# Single-residue changes in a nanobody designed against a barstar family protein

The target was a barstar family protein from Pseudomonadota, or possibly one domain of it. The site combined helical surfaces, strand residues and the loop at the N-terminus.

Target sequence: MIDAIEAKGIAEECRRSGWLVIVLSEKIASKNQFFDAVRDNCPLDPPLQSNRSWDALADSLWSGLDEVDNERIVIFWPDSDRMVAAEPDAYAIATDIFEDLCASLADSNVTASRAKILLVFKIKN

Starting nanobody (VHH) sequence: ELQLVESGGGLVQAGGSLTVSCAASGFTSNTIFMHWSRQAPGKERELVATIFFDGGIFYADTVKGRFTISRDNAKNTLYLQMNSLKPEDTAMYYCARLTERGLAEIYWGQGTQVTVSG

Predicted starting complex, target first:
Amino acid sequence: MIDAIEAKGIAEECRRSGWLVIVLSEKIASKNQFFDAVRDNCPLDPPLQSNRSWDALADSLWSGLDEVDNERIVIFWPDSDRMVAAEPDAYAIATDIFEDLCASLADSNVTASRAKILLVFKIKN
Amino acid sequence: ELQLVESGGGLVQAGGSLTVSCAASGFTSNTIFMHWSRQAPGKERELVATIFFDGGIFYADTVKGRFTISRDNAKNTLYLQMNSLKPEDTAMYYCARLTERGLAEIYWGQGTQVTVSG
Repeated sequence: MIDAIEAKGIAEECRRSGWLVIVLSEKIASKNQFFDAVRDNCPLDPPLQSNRSWDALADSLWSGLDEVDNERIVIFWPDSDRMVAAEPDAYAIATDIFEDLCASLADSNVTASRAKILLVFKIKN
Repeated sequence: ELQLVESGGGLVQAGGSLTVSCAASGFTSNTIFMHWSRQAPGKERELVATIFFDGGIFYADTVKGRFTISRDNAKNTLYLQMNSLKPEDTAMYYCARLTERGLAEIYWGQGTQVTVSG
């Protein structure tokens, strides 16, 4: 985890350098809110029709991230402690999805375009 | 045990130069990024410079053109060359390292004091 001051500094430097910077909504505490945050802030292909399927979210987000021109992408996940406390199983699934995305986008044998660097920061308040 | 140890701090006159270094040990995977931050007494911590795994480098506007970040992967060591030092550069300088995969965990050193007088 990183603190909010570090997150702000890293985000500003990444924006200047042409990274795609994605900041998820604050105060995510549930699966439903996580889906809404991803829908509101991330590239998705196809768009999500519901908040039910983790596999649909993972696939849609992978395709959306693969399709952007940016080779470097950073996602900031603020205040994840609320979701750990309220819905630990959903938090674990969301975490696994981000880990799998970081690995698969970096694999040039998997991506339709060039391999990408995806970083995901959990922000500690 | 994972460790980051900063060294090379000290007292230097305004206009002078100093290099600080950060030795990493116990890390078993590739570094995604390393950075230098600084904190003066009573001030918020400020990001100074970052070096990414792919060689991308970023500097805070307050140090751009004066400071150079570099790394020696063989020695697992991060450097910050500081030129044209000013009294406002006086701070505790911390190195940090992001390990492994994209779910970022960041590790901090204990810091090294840089004091610029005059």

All structures and outcomes here were predicted, not measured, and real binding may differ. Numbering is sequential along each chain and follows no antibody scheme.

In the starting model, the binder's CDR1 and CDR2 covered target residues Ile10, Trp19, Ile117, Leu119 and Phe121, while CDR3 lay along the target strand at Val120. Binder Arg45, Asp54 and Asp61 formed salt bridges with target Asp3, Arg72 and Arg16, respectively. Each round made one change to the best design so far, called the parent.

## 1. F33I

F33I was predicted to leave binding about the same, and the starting design remained the parent. In CDR1, Phe33 had packed against target Ile10 and Phe121, whereas isoleucine only grazed Ile10. The ring's extra contact therefore seemed to bring little net benefit.

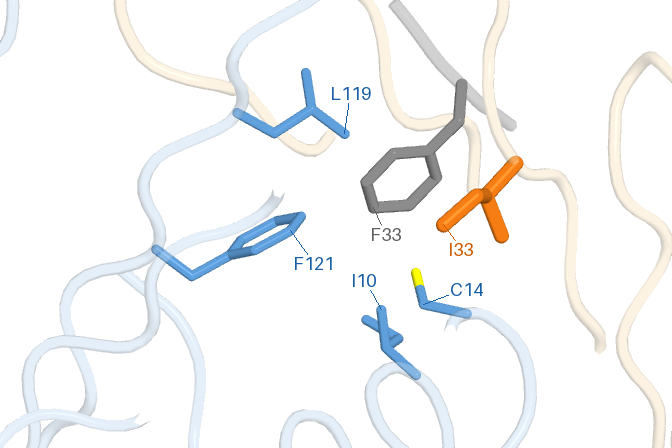
F33I beside target Ile10, Cys14, Leu119 and Phe121, with the old side chain in gray, the new one in orange and target residues in blue. Dashes in these pictures mark polar contacts in a single prediction; the text follows the consensus of the predictions, so the two can differ.

## 2. I106A

The I106A change was predicted to stabilize binding and was carried forward. Ile106 in CDR3 had rested on target Ile2, while alanine made only glancing contact with target Met1, Ile2 and Glu6. Added packing could not explain the gain, but a smaller side chain may have let the target's N-terminus settle more easily beside the loop.

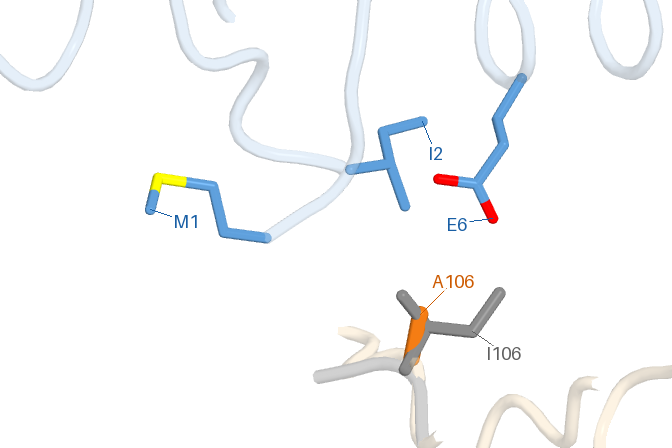
I106A with target Met1, Ile2 and Glu6.

## 3. R101G

The R101G variant's predicted binding paralleled that of the parent, and the change was not kept. Neither arginine nor glycine at this CDR3 position made steady contact with the target, which probably explains why removing a long, charged side chain mattered so little.

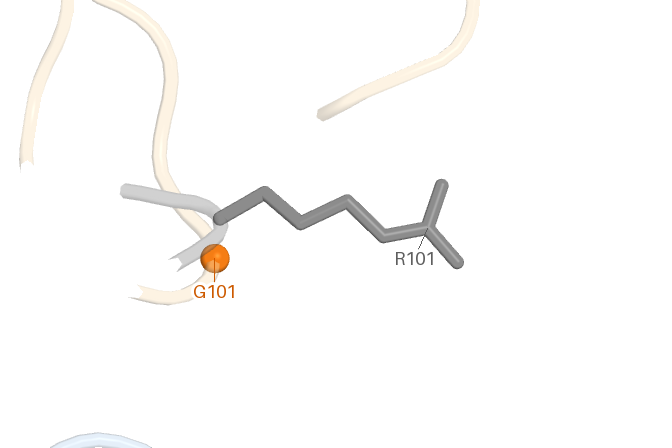
R101G, with no target residue near enough to be drawn.

## 4. L103M

For the binder carrying L103M, the modelled association was on par with the parent, so leucine stayed. Leu103 in CDR3 lay against target Phe98, Glu99, Val120 and Lys122. Methionine kept these neighbors and also reached target Trp77. The cost of ordering a more flexible side chain may have offset that added contact.

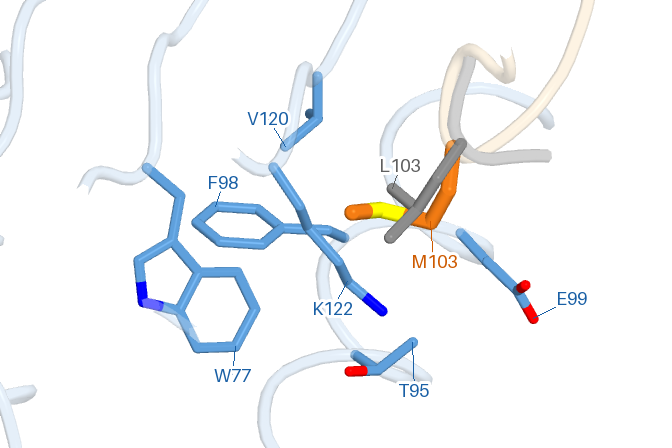
L103M among target Trp77, Thr95, Phe98, Glu99, Val120 and Lys122.

## 5. F58Y

When F58Y was introduced, the predicted complex was about as tight as before, and the parent was retained. Phe58 in CDR2 leaned on target Glu13 and Arg16, and tyrosine on Glu13 alone. Either ring could apparently cover the glutamate's aliphatic portion, with no evident benefit from the hydroxyl.

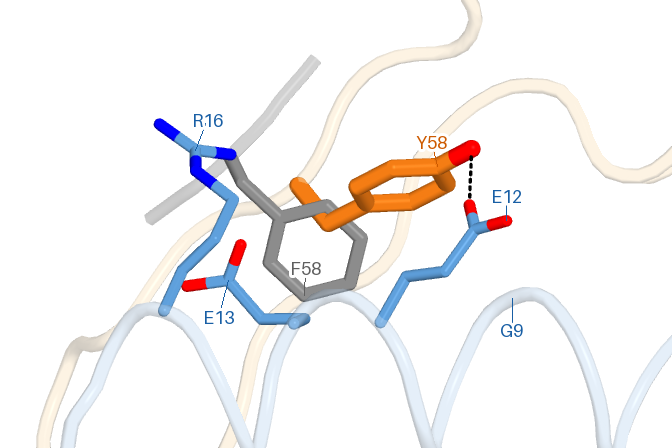
F58Y near target Gly9, Glu12, Glu13 and Arg16.

## 6. F33R

F33R made predicted binding far worse and was discarded. In the parent, Phe33 of CDR1 packed against target Ile10. With arginine, the binder could not be placed reliably, so no new contacts could be read. A likely cause was the cost of burying a charge against a hydrophobic surface.

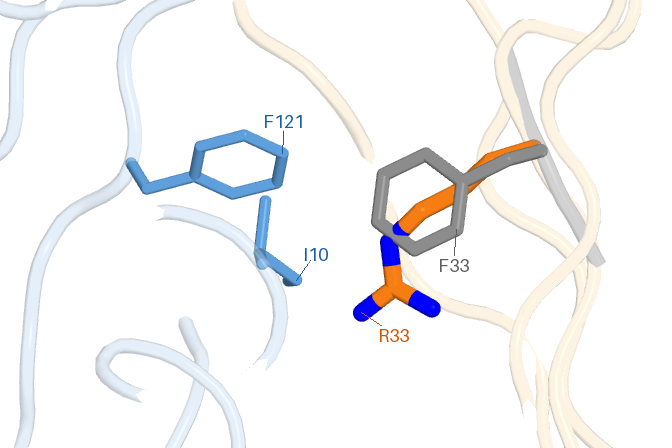
F33R with target Ile10 and Phe121.

## 7. I32L

The computed verdict on I32L was neutral for binding, and isoleucine was retained. Both side chains at this CDR1 position rested on target Leu119. They share size and hydrophobicity, and the contact seemed indifferent to where the side chain branched.

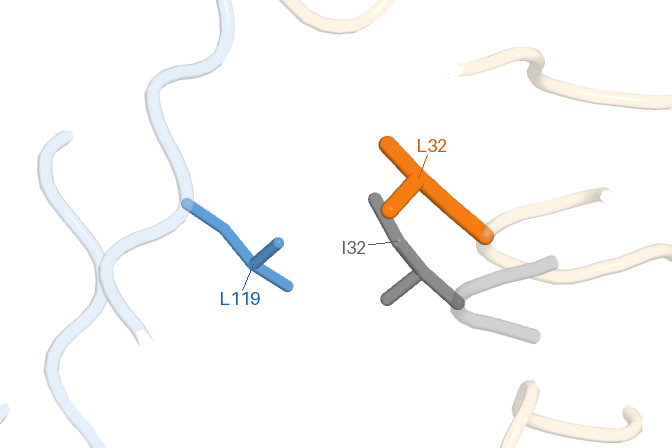
I32L beside target Leu119.

## 8. E105F

The E105F variant underperformed the parent in predicted binding and was dropped. Glu105 in CDR3 had only brushed target Met1, and the phenylalanine variant gave no dependable arrangement of the complex. So light a contact did not explain the loss, although a large nonpolar ring may have been ill suited beside the target's charged amino terminus.

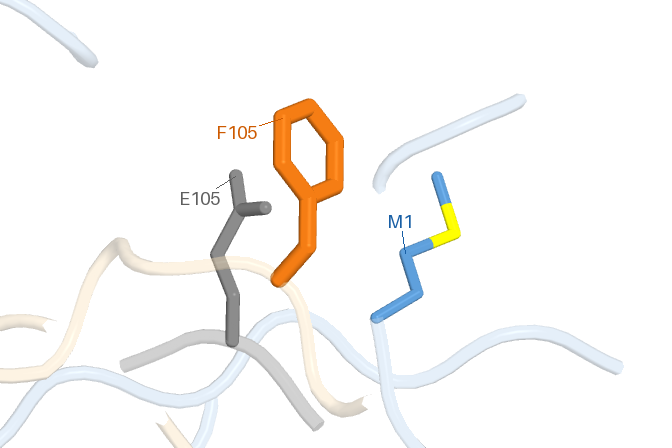
E105F beside target Met1.

## 9. E105V

With E105V, the modelled association was disfavored relative to the parent, which was kept. Glutamate's light touch on target Met1 again gave way to an uncertain binding geometry. Because valine is much smaller than phenylalanine, bulk alone seemed an unlikely explanation, and the loss of charge or polarity a more plausible one.

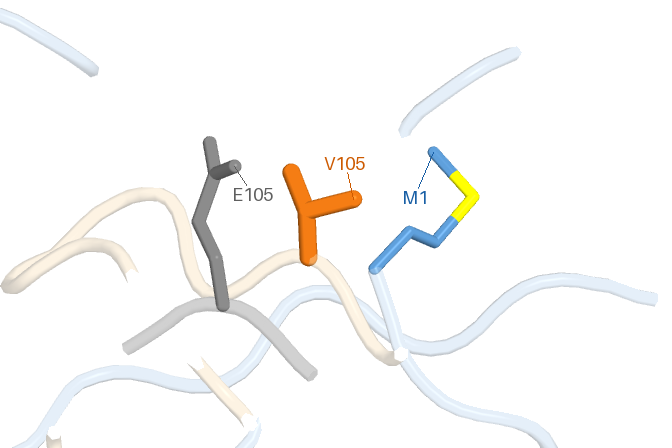
E105V beside target Met1.

## 10. F52K

When F52K was introduced, the complex was predicted to be far weaker, and the change was rejected. Phe52 in CDR2 had sat against target Cys14 and Trp19, whereas the lysine variant had no trustworthy placement. Exchanging a flat aromatic face for a flexible, charged chain probably removed that packing and put a charge in nonpolar surroundings.

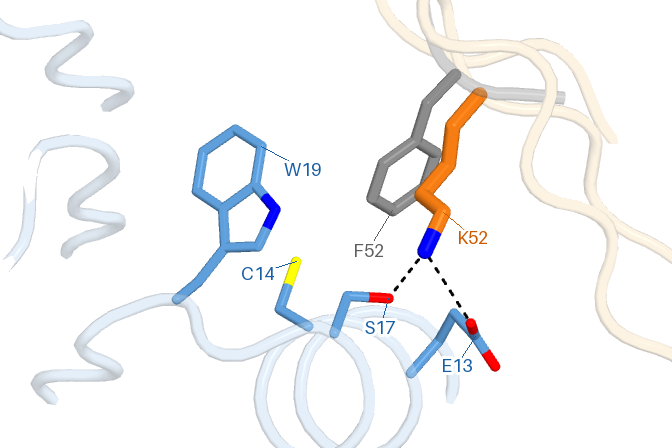
F52K near target Glu13, Cys14, Ser17 and Trp19.

## 11. E105Y

E105Y made the nanobody bind worse in the prediction, so glutamate stayed. The parent's Glu105 only skimmed target Met1, and the tyrosine variant's contacts could not be assigned with confidence. Phenylalanine, valine and tyrosine all removed a negative charge, suggesting that the carboxylate mattered and that a hydroxyl could not replace it.

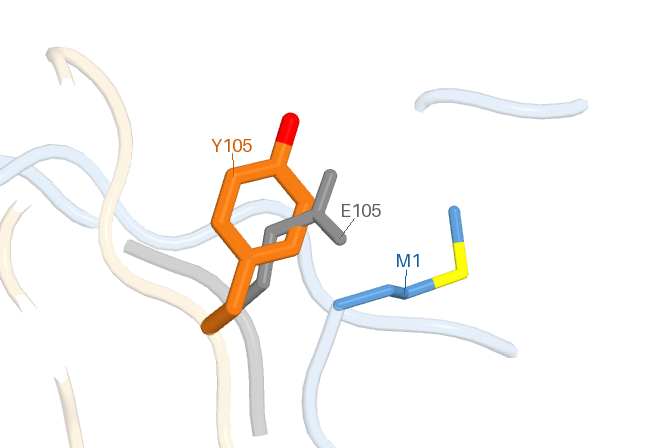
E105Y beside target Met1.

## 12. I32Y

The I32Y change was computed to be neutral for binding and was not adopted. Tyrosine lay on target Leu119, as isoleucine had. Elsewhere, binder Phe33 gained contact with target Leu119, and binder Leu103 with target Thr95, without evident benefit. Position 32 thus appeared to accept aromatic and aliphatic side chains alike.

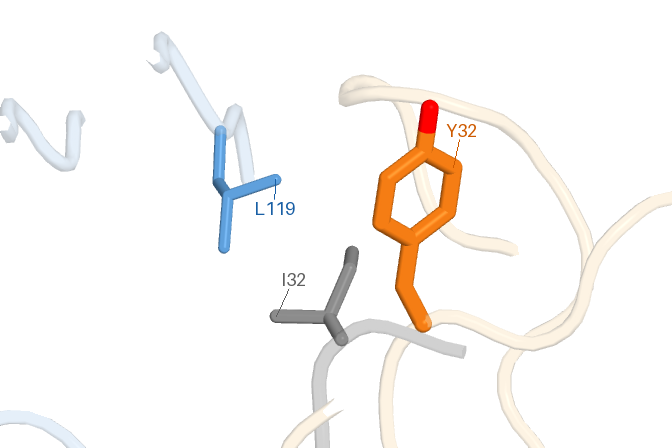
I32Y beside target Leu119.

## 13. F33I

Made this time in the parent carrying I106A, the F33I variant outperformed that parent in predicted binding and replaced it. Both phenylalanine and isoleucine packed against target Ile10, so the contacts alone did not account for the gain.

In round 1, the same change had been neutral, giving up contact with target Phe121 and scarcely reaching Ile10. The backgrounds differed only by I106A, which may have shifted the binder enough for a compact aliphatic residue to fit well at position 33.

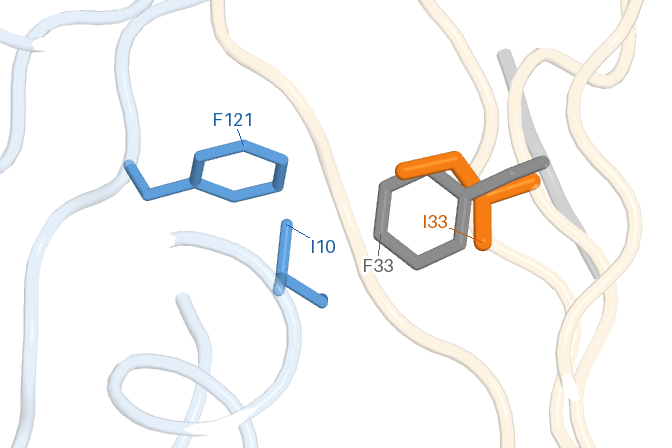
F33I with target Ile10 and Phe121.

## 14. D54I

For the binder carrying D54I, association was predicted to be less favorable than for the parent, and aspartate was retained. Asp54 in CDR2 had formed a salt bridge with target Arg72. Isoleucine instead lay against target Ile117, and the hydrogen bond from binder Thr50 to target Glu13 also disappeared. The new hydrophobic contact apparently did not repay these polar losses.

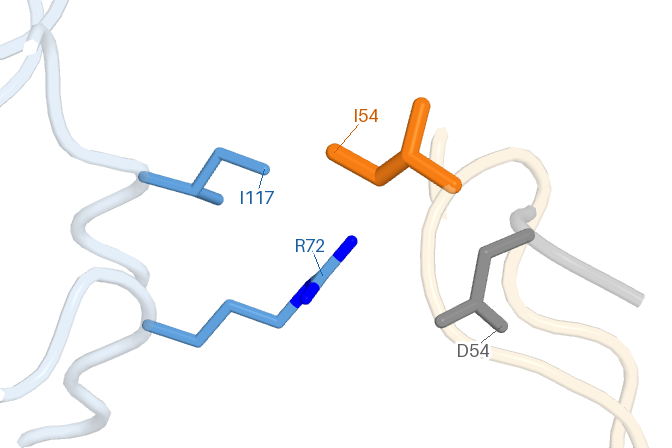
D54I with target Arg72 and Ile117.

## 15. L98I

When L98I was introduced, the modelled complex was tighter, and this variant became the parent. Leucine and isoleucine at this CDR3 position both rested on target Phe121. With no new partner to explain the result, one possibility was that the β-branched side chain fitted the ring better or steadied the base of the loop.

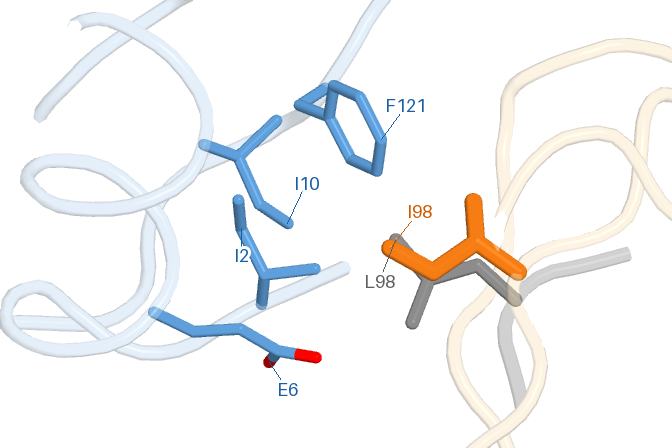
L98I among target Ile2, Glu6, Ile10 and Phe121.

## 16. A104P

A104P improved predicted binding and was carried forward. Ala104 in CDR3 had formed backbone hydrogen bonds with target Met1 and Val120 and packed against target Leu119 and Phe121. Proline kept the Met1 bond and the Phe121 contact. It lost the Leu119 contact and the Val120 bond, the latter consistent with its lack of an amide hydrogen.

Other contacts shifted too. Relative to the parent, binder Ile32, Ile33 and Arg45 gained packing against target Phe121, Ile10 and Ile5, respectively, while binder Phe53 and Phe58 lost it against target Arg72 and Arg16. Proline restricts backbone motion, so it may have held CDR3 in a shape favorable enough to outweigh the losses.

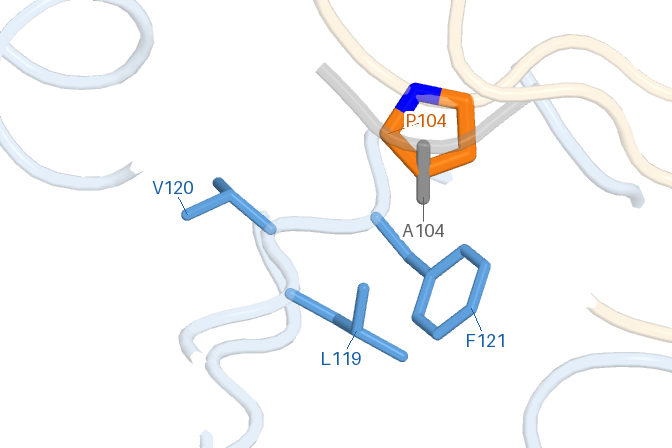
A104P beside target Leu119, Val120 and Phe121.

## The final design

The best design combined I106A, F33I, L98I and A104P. Its predicted binding was far better than that of the starting nanobody, and its interface was modelled with confidence.

Final sequence: ELQLVESGGGLVQAGGSLTVSCAASGFTSNTIIMHWSRQAPGKERELVATIFFDGGIFYADTVKGRFTISRDNAKNTLYLQMNSLKPEDTAMYYCARITERGLPEAYWGQGTQVTVSG

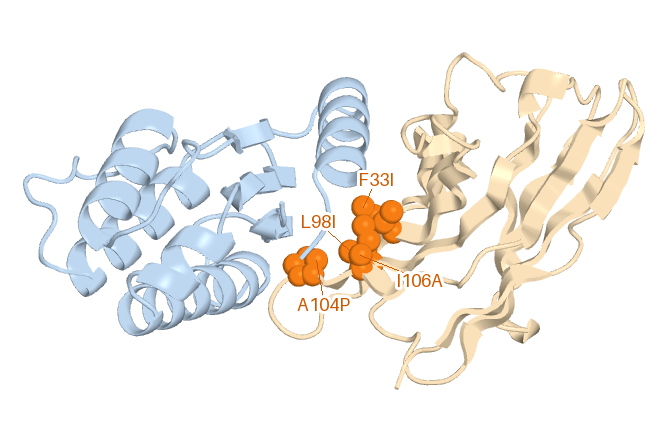
The whole final complex, with the target in pale blue, the binder in pale orange and the side chains that differ from the start as orange spheres.

## What the predictions favored for this target

The predictions favored a hydrophobic center, with binder Ile32 on target Leu119 and Phe121, Ile33 on target Ile10, Ile98 on target Ile2 and Phe121, and the rings of Phe52 and Phe53 on target Trp19. Isoleucine was preferred at binder position 98 and, once Ala106 was present, at 33. Position 32 also accepted leucine or tyrosine, position 58 tyrosine, and position 103 methionine.

In CDR3, the preference was for a rigid proline at 104, an acidic side chain at 105 and a small alanine at 106. Each hydrogen-bonded to the backbone of target Met1 in the final model. Polar contacts completed the interface: binder Asp54 and Arg45 paired with target Arg72 and Asp3, and binder His35 and Thr50 hydrogen-bonded to target Glu6 and Glu13. Of these, only Asp54 was tested by substitution.

The predictions argued most strongly against positive charges at binder positions 33 and 52, and also against replacing Asp54 or Glu105 with hydrophobic or aromatic residues. Extra contact alone was a poor guide. The favored changes adjusted the size, branching or rigidity of nonpolar residues while leaving these acidic side chains in place.